Recognition of a ChsH2 zinc ribbon protein by a minibinder

The surface covered by this binder is a patch of β-strands, with both apolar and hydroxyl-bearing side chains, bordered by loops and an amino-terminal segment. It belongs to a bacterial ChsH2 rubredoxin-like zinc ribbon domain-containing protein.

Target sequence: MIDFSMYELKEPKISAYRCESCGTLYYPAPMVCKTCNCRRDPVTDRGWEKFDLEGPCTLLSWTRLWNLPEGYTKKNMLFGIVEFENGLRASGQLEVDEPKTGMKLVSTVVESDERPGNPVKVFVFKQ

Starting 68-residue minibinder: DDYLEVFVGPLMEEDGKRYFVLLFWHRGRLYPQLKVMRRGESIVIPFREFTVYVAVRGNKVKVEVRRN

Folding the sequences together gives this model.
Amino acid sequence: MIDFSMYELKEPKISAYRCESCGTLYYPAPMVCKTCNCRRDPVTDRGWEKFDLEGPCTLLSWTRLWNLPEGYTKKNMLFGIVEFENGLRASGQLEVDEPKTGMKLVSTVVESDERPGNPVKVFVFKQ
Amino acid sequence: DDYLEVFVGPLMEEDGKRYFVLLFWHRGRLYPQLKVMRRGESIVIPFREFTVYVAVRGNKVKVEVRRN
Repeated sequence: MIDFSMYELKEPKISAYRCESCGTLYYPAPMVCKTCNCRRDPVTDRGWEKFDLEGPCTLLSWTRLWNLPEGYTKKNMLFGIVEFENGLRASGQLEVDEPKTGMKLVSTVVESDERPGNPVKVFVFKQ
Repeated sequence: DDYLEVFVGPLMEEDGKRYFVLLFWHRGRLYPQLKVMRRGESIVIPFREFTVYVAVRGNKVKVEVRRN
């Protein structure tokens, strides 16, 4: 079972994990390390280090979402899958002019007003 | 060698509803779907030779993929 915890709305971020026993990195967090079989206690995370997955990344695949929720001023949004320098992959909204596989991006947090009157912070992959 | 990768892209939360994008990556193509779910809800999405189980629990979206 895969857990995605990007819904930290006050401070949007991607939380990744390192198995302290062997150093293998994960996003999302597994229940058992595939390298050394160490278990993760999902309440305490004892033996597992949580860190922010952010920074330079490479666009692997992209698409457009055409059916947006009511109130959005745009007709579509760009979404993509990226790979960070540490090899972990994540998904998110793209702020690019013309997306291309292999494009170098950086993660950042921007304030979005795409629904007027409802400003939110959004974790994006930007050119 | 034929498998489905699933990613979750959060979008917003309003009135107890979670809006997020499921991204299905299969055979080199990325398929987006907007989902609107409340905490405690579960749905089942058939996709080609796969069945995708999606559940919203607490602050998490949980995903399981099974081959039919």

All structures and outcomes here were predicted, and none rests on a binding measurement. Each trial altered the running best, initially the starting design, and was compared with it. Substituted residues are the binder's, and the partners they touch are the target's.

Trial 1. Val8→Phe + Arg18→Glu + Leu34→Ile changed residues that met target Phe4 and Ser91, Tyr7, and Leu65 and Pro69, respectively. Predicted binding was far weaker. The variant could not be placed reliably, so its contacts offered no explanation.

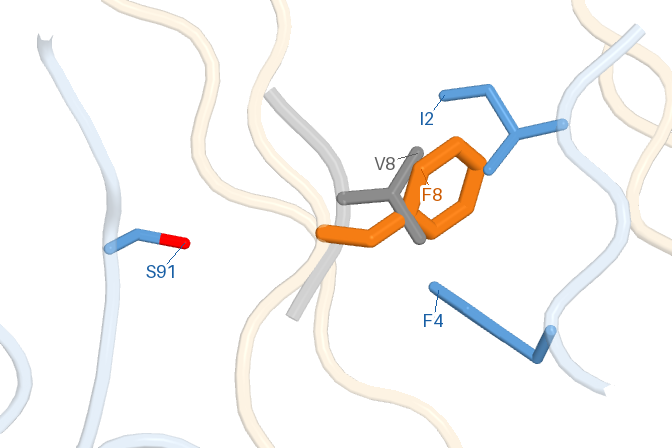
Val8→Phe near target Ile2, Phe4 and Ser91, with the old side chain gray, the new one orange and target residues blue. These views use one predicted model apiece and draw its polar contacts as dashes; the discussion ignores those that don't recur across predictions.

Trial 2. In Gly9→Glu + Met12→Phe + Arg18→Ile, the glycine had grazed target Ser91, the methionine had met Pro69, Tyr72 and Arg115, and the arginine Tyr7. Predicted affinity increased, making this the running best. Glu9 lay against target Phe79 and hydrogen-bonded to Ser91 and the Gly92 backbone, Phe12 kept the methionine's partners, and Ile18 met Leu9. The new hydrogen bonds and the apolar pairing may both have helped.

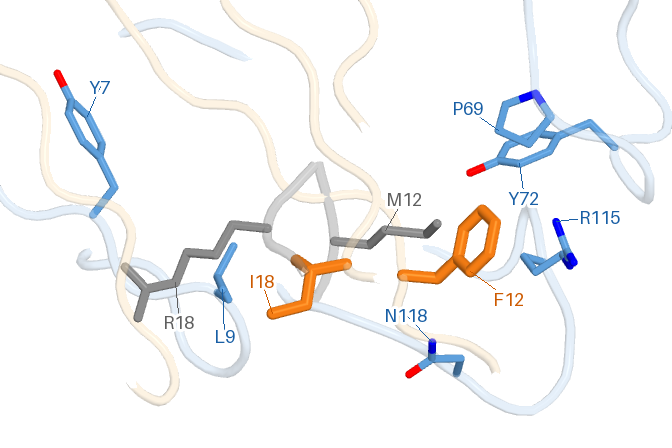
Met12→Phe and Arg18→Ile with target Tyr7, Leu9, Pro69, Tyr72 and Arg115.

Trial 3. Phe7→Tyr + Phe12→Asn + Leu30→His + Asn59→Val altered contacts with target Ile81 and Ser91, the Pro69 loop, the Ser61–Thr63 strand, and the Leu9 backbone, respectively. The variant was predicted to bind far more weakly. No dependable arrangement emerged, though making three apolar contacts more polar was a plausible cause.

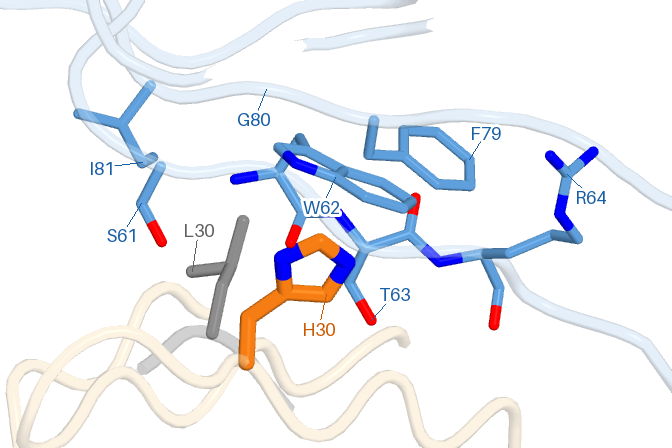
Leu30→His, overlaid on the earlier design's pose, beside target Ser61, Trp62, Thr63 and Ile81.

Trial 4. Leu11→Lys + Phe12→Ile + Leu23→Ile replaced the neighbours of target Met77, the Pro69 loop and Phe79. The modelled interface deteriorated sharply. Lys11 turned to target Glu8 and Leu9, Ile12 lost Pro69, and Ile23 kept Phe79. Giving up apolar contact with Met77 and Pro69 may have contributed.

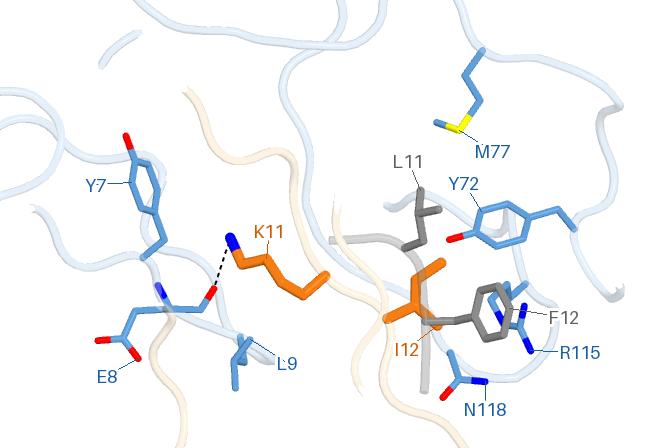
Phe12→Ile and Leu11→Lys with target Glu8, Leu9, Tyr72, Met77 and Arg115.

Trial 5. Pro10→Tyr + Phe12→Met + Ile18→Val + Trp25→His involved two neighbours of target Leu9, the ring beside Pro69, and a tryptophan spanning Leu60, Ser61, Ile81 and Arg89. Predicted affinity was about the same, and the running best stood. Tyr10 added target Lys10 and Val120, perhaps offsetting His25's loss of Ile81 and Arg89. Met12 and Val18 kept their predecessors' partners.

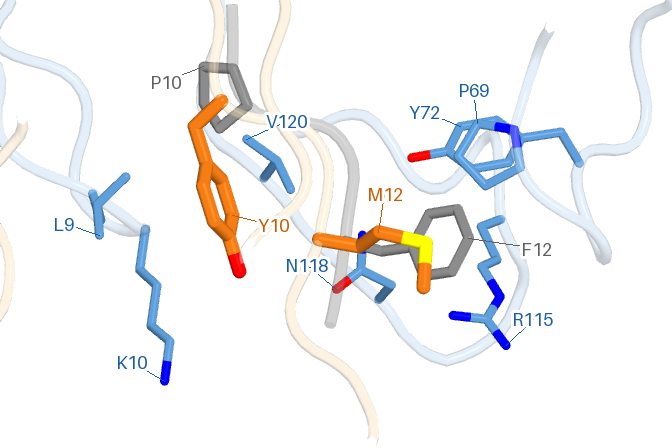
Pro10→Tyr and Phe12→Met with target Leu9, Lys10, Pro69, Tyr72 and Val120.

Trial 6. Phe7→Tyr + Glu9→Gln + Glu14→Ile + Val21→Pro affected a contact with target Ile81, hydrogen bonds to Ser91 and Gly92, a salt bridge to Arg115, and contacts with Leu65 and Phe79. Predicted binding was weaker. Gln9 bonded to the target Phe123 backbone instead, Ile14 could not form the salt bridge, and Pro21 lost Leu65. Proline, lacking a backbone NH, may also have disturbed its strand.

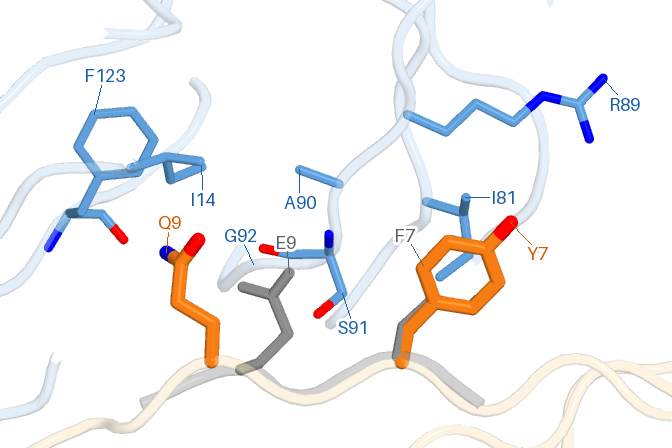
Glu9→Gln and Phe7→Tyr, with the old binder overlaid on the new pose, near target Ile81, Ser91, Gly92 and Phe123.

Trial 7. Glu9→Leu + Phe12→Met + Leu30→Ser changed the partners of target Ser91, the Pro69 loop, and the patch formed by Ser61–Thr63, Gly80 and Ile81. Predicted affinity decreased. Leu9 kept the glutamate's neighbours without its hydrogen bonds, whereas Ser30 made hydrogen bonds without the leucine's packing. The two sites appeared to prefer opposite chemistries, although neither substitution was tested alone.

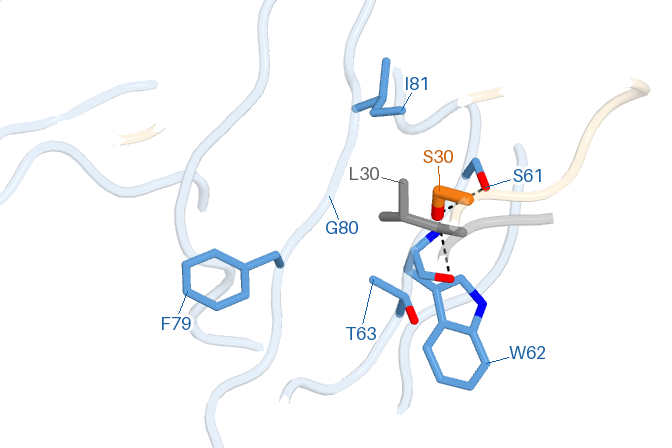
Leu30→Ser beside target Ser61, Trp62, Thr63 and Ile81.

Trial 8. Before Pro32→Val + Leu34→Lys + Asn59→Ile, these positions touched target Thr63 and Leu65, Leu65 and Pro69, and Leu9 and Lys10. The set was predicted to be harmless but was not kept. Val32 preserved the proline's contacts, while a hydrogen bond from Lys34 to the target Asn67 backbone possibly balanced the one lost with Leu9.

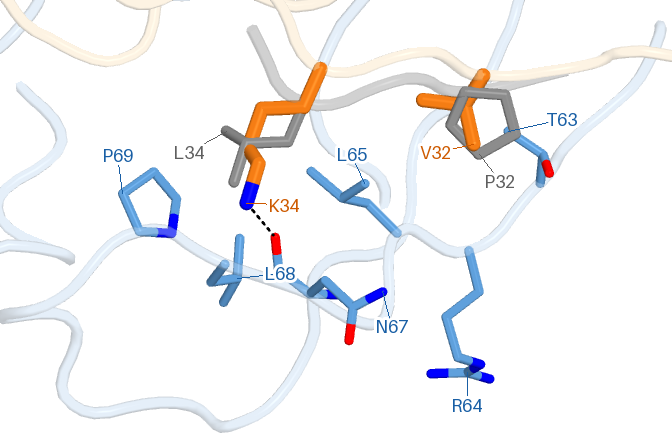
Leu34→Lys and Pro32→Val with target Thr63, Leu65, Asn67 and Pro69.

Trial 9. Phe12→Tyr + Glu13→Val + Lys60→Val + Lys62→Ser altered the ring beside target Pro69, salt bridges to Lys10 and Glu8, and contacts with Phe4 and Met6. Predicted binding hardly changed. Tyr12 gained a hydrogen bond to target Arg115, while the other three largely left the interface, suggesting that their contacts were dispensable or compensated.

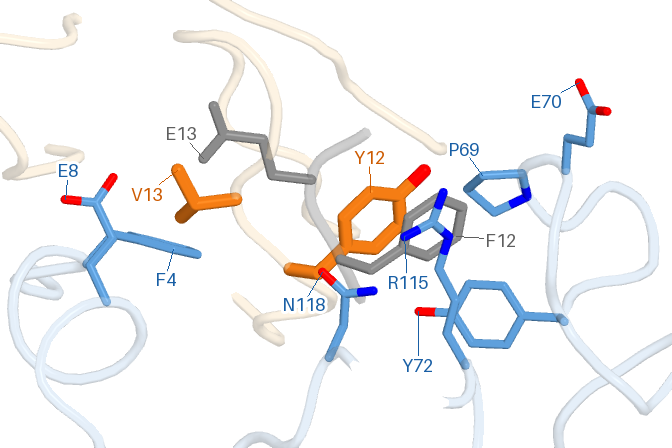
Phe12→Tyr and Glu13→Val with target Pro69, Tyr72, Arg115 and Asn118.

Trial 10. Glu9→Ser + Leu30→Tyr + Leu34→Gly + Arg39→Glu replaced residues beside target Ser91, the Ser61–Thr63 strand, Leu65 and Pro69, and Lys10. Predicted affinity decreased greatly. The binder shifted, Tyr30 lacked the backbone hydrogen bond to target Thr63, and Gly34 only brushed Leu65. Losing both leucines probably outweighed any relief of repulsion near target Lys10.

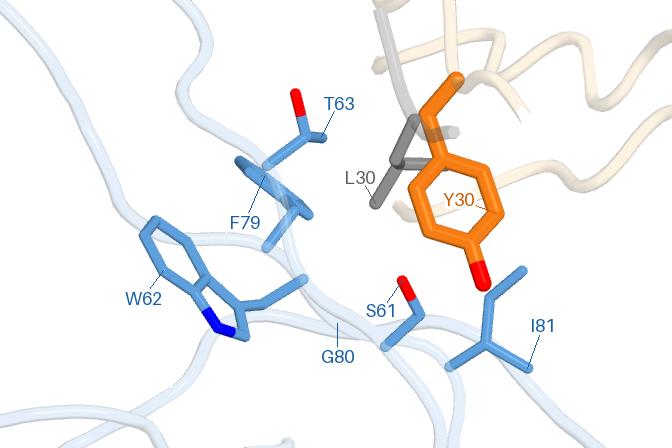
Leu30→Tyr beside target Ser61, Trp62, Thr63 and Ile81.

Trial 11. Phe12→Glu + Pro32→Ala + Val61→Ile + Glu64→Tyr changed contacts with the target's Pro69 loop, Thr63 and Leu65, Tyr7 and Leu9, and Phe4. The modelled interface was about as good as before. Glu12 formed a salt bridge to target Arg115 and hydrogen bonds to Tyr72 and Asn118, so well-matched polar contacts could apparently stand in for the ring.

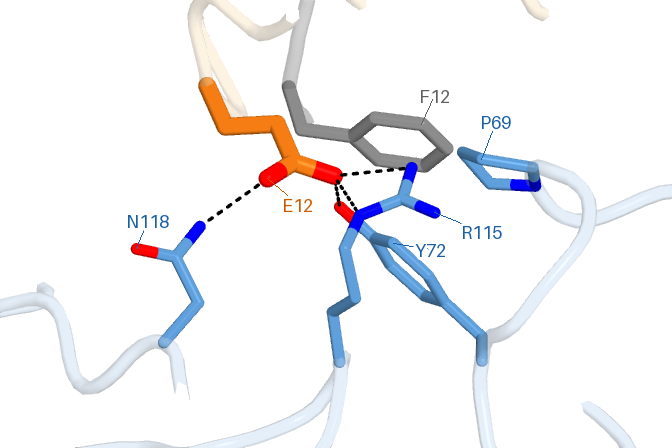
Phe12→Glu among target Pro69, Tyr72, Arg115 and Asn118.

Trial 12. In Arg29→Lys + Met37→Leu + Lys62→Ser, only the original lysine had substantial contacts, with target Phe4 and Met6. Predicted affinity held level. Ser62 retained both partners, and the other substitutions were conservative and peripheral, which probably explained the tolerance.

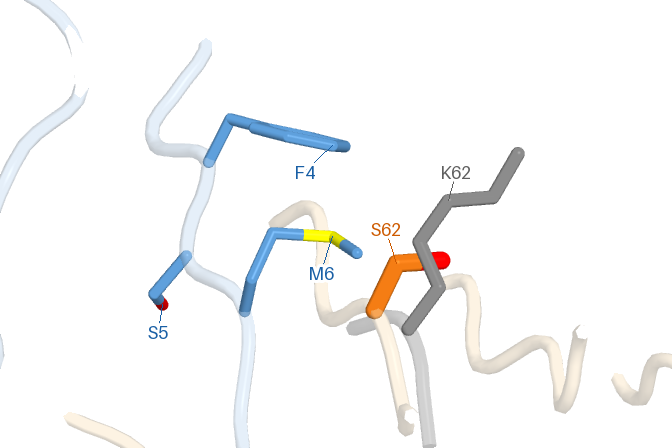
Lys62→Ser beside target Phe4, Ser5 and Met6.

Trial 13. Arg29→Glu + Arg39→Glu + Asn59→Met + Lys62→Leu involved residues near target Ser61, Lys10, Leu9, and Phe4 and Met6. Predicted binding was essentially unchanged. The like-charge pairing with target Lys10 disappeared, but so did its salt bridge to binder Glu13, and Leu62 moved to target Met1. This edge seemed to accept several arrangements.

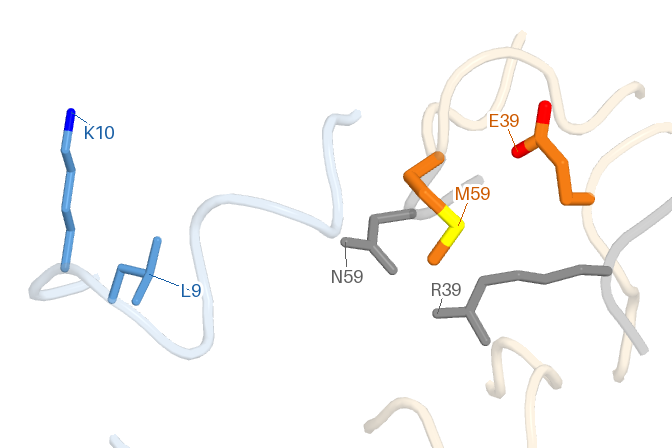
Asn59→Met and Arg39→Glu with target Leu9 and Lys10.

Trial 14. Phe7→Val + Val61→Tyr + Lys62→Gly + Val63→Tyr replaced a ring against target Ile81 and Ser91 and three residues along Phe4–Leu9. Together they were predicted to be harmless, without gain. Val7 and Gly62 made little contact, and the tyrosines lost backbone pairing but lay against target Met6–Leu9. New contacts with target Phe4 may have compensated.

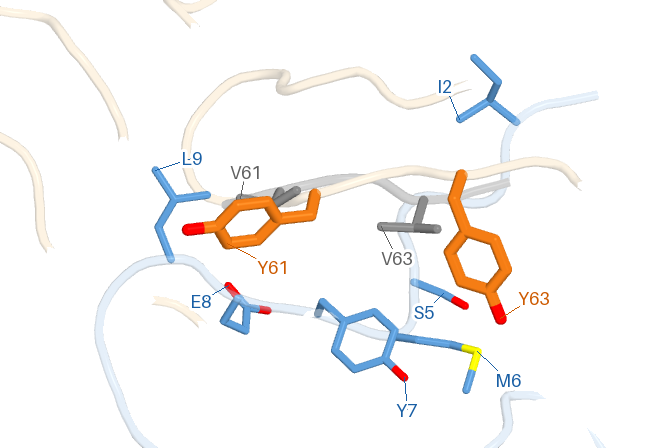
Val61→Tyr and Val63→Tyr with target Met6, Tyr7, Glu8 and Leu9.

Trial 15. Glu13→Leu + Ile18→Phe + Pro32→Val + Glu64→Lys altered the partners of target Lys10, Leu9, Thr63 and Leu65, and Phe4. The variant was predicted to bind about as tightly. The binder shifted, Phe18 met target Phe4, and Val32 kept the proline's partners. One set of apolar amino-terminal contacts seemingly replaced another.

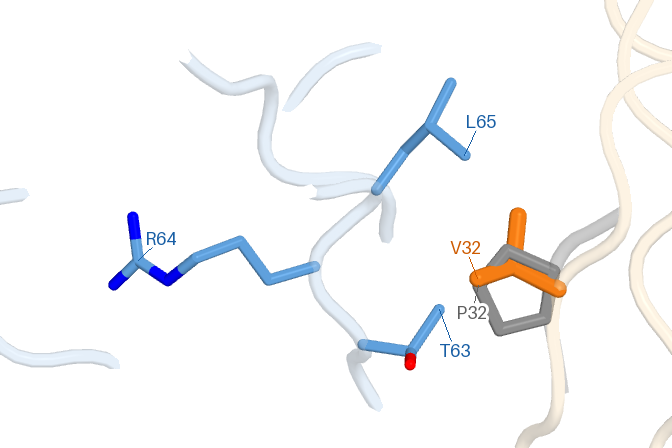
Pro32→Val beside target Thr63, Arg64 and Leu65.

Trial 16. Leu23→Phe + Trp25→His + Gly28→Gln + Lys62→His changed a contact with target Phe79, the tryptophan over Leu60 and Ile81, a backbone hydrogen bond to Ser61, and contacts with Phe4 and Met6. The modelled interface improved, and all four joined the running best. Phe23 spanned target Thr63, Phe79 and Ser91, and His25 hydrogen-bonded to Ser61, while Gln28 and His62 lost contacts. Since His25 had brought no net gain in trial 5, the broader reach of Phe23 was a plausible, unproven contributor.

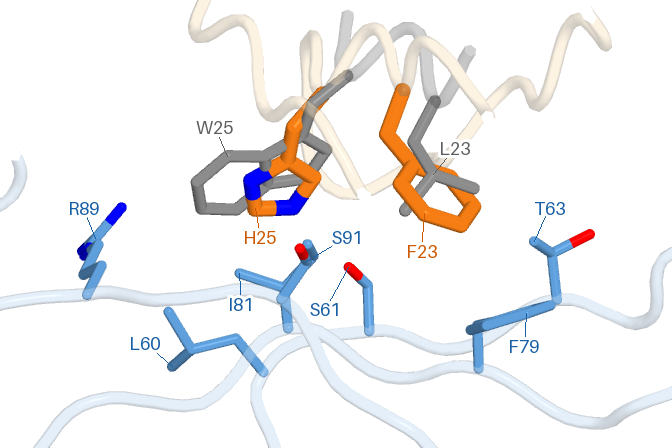
Trp25→His and Leu23→Phe with target Leu60, Ser61, Thr63, Phe79 and Ser91.

Trial 17. In Phe12→Lys + Glu14→Arg + Tyr19→Glu + Arg66→Pro, both rings had touched target Pro69, the glutamate had paired with Arg115, and the arginine had no lasting partner. The set was predicted to be harmful. The binder shifted, with Lys12 and Arg14 bonding to the target backbone at Gly71 and Glu70. Two positive charges introduced near target Arg115, at the cost of a salt bridge, were a likely cause.

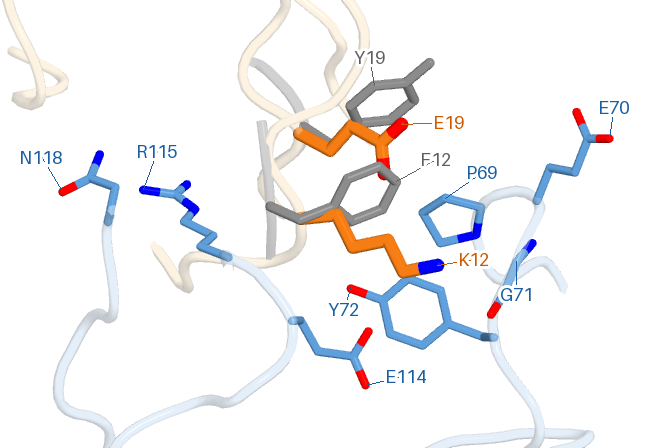
Phe12→Lys and Tyr19→Glu with target Pro69, Gly71, Tyr72, Glu114 and Arg115.

Trial 18. Leu11→Lys + Phe12→Met + Ile18→Val + Asn59→Gly replaced two neighbours of target Pro69 and two of Leu9. Predicted binding was much weaker. Lys11 gained a salt bridge to target Glu114, but all four positions lost those earlier partners. Because Met12 and Val18 had been tolerated in trial 5, suspicion fell on Lys11, shared with trial 4.

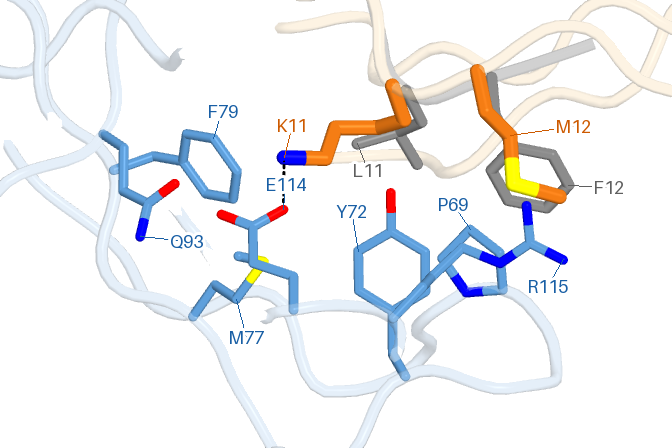
Leu11→Lys and Phe12→Met with target Pro69, Tyr72, Glu114 and Arg115.

Trial 19. Phe12→Met + Ile18→Arg + His62→Lys restored starting residues at positions facing the target's Pro69 loop, Leu9 and Met6. Predicted affinity decreased steeply. Those partners remained, although Met12 lost target Tyr72 and Asn118, so the contacts hardly explained so large a change. With Met12 and Lys62 tolerated earlier, the charged Arg18 beside apolar target Leu9 was the likeliest cause.

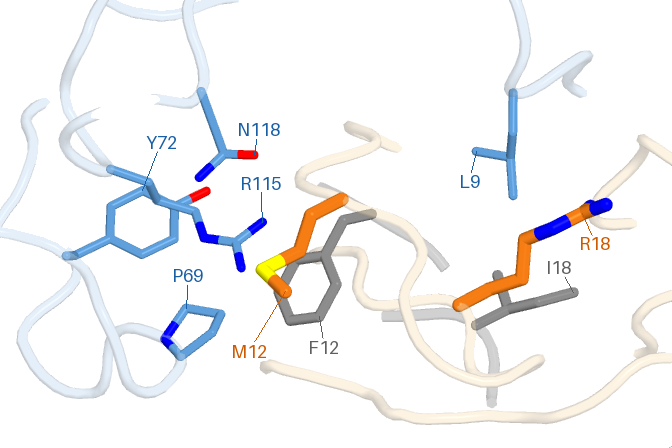
Phe12→Met and Ile18→Arg with target Leu9, Pro69, Tyr72, Arg115 and Asn118.

The best design overall came from trial 16 and was predicted to bind far more tightly than the start. It carried Gly9→Glu + Met12→Phe + Arg18→Ile + Leu23→Phe + Trp25→His + Gly28→Gln + Lys62→His.

Final sequence: DDYLEVFVEPLFEEDGKIYFVLFFHHRQRLYPQLKVMRRGESIVIPFREFTVYVAVRGNKVHVEVRRN

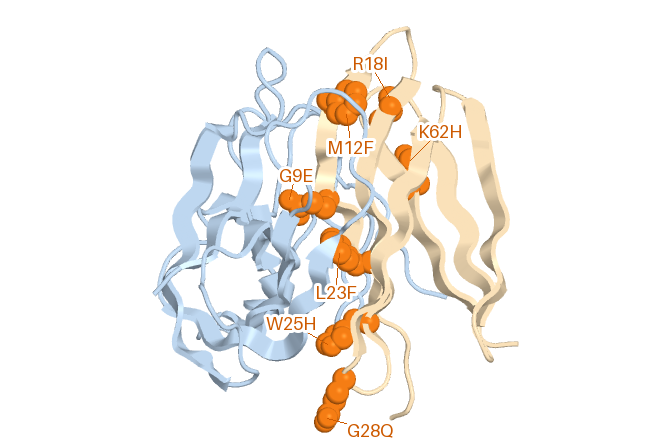
The final complex, with the target pale blue, the binder pale orange and side chains that differ from the start as orange spheres.

Because substitutions came in groups, the preferences of single positions remain inferences. Over the target's strands, the predictions favored apolar packing with well-placed hydrogen bonds: binder Phe23 over Phe79, Leu30 against Trp62 and Ile81, Glu9 bonded to Ser91, and His25 to Ser61. At the loops they favored binder Leu11 near Pro69, an apolar residue at position 18 near Leu9, and Glu14 opposite Arg115. Binder position 12 carried phenylalanine but accepted tyrosine, glutamate and, in one setting, methionine, while positions 32 and 59–64 were broadly tolerant. The predictions argued against positive charge at binder positions 11, 12, 14 and 18, and against replacing Glu9 or Leu30.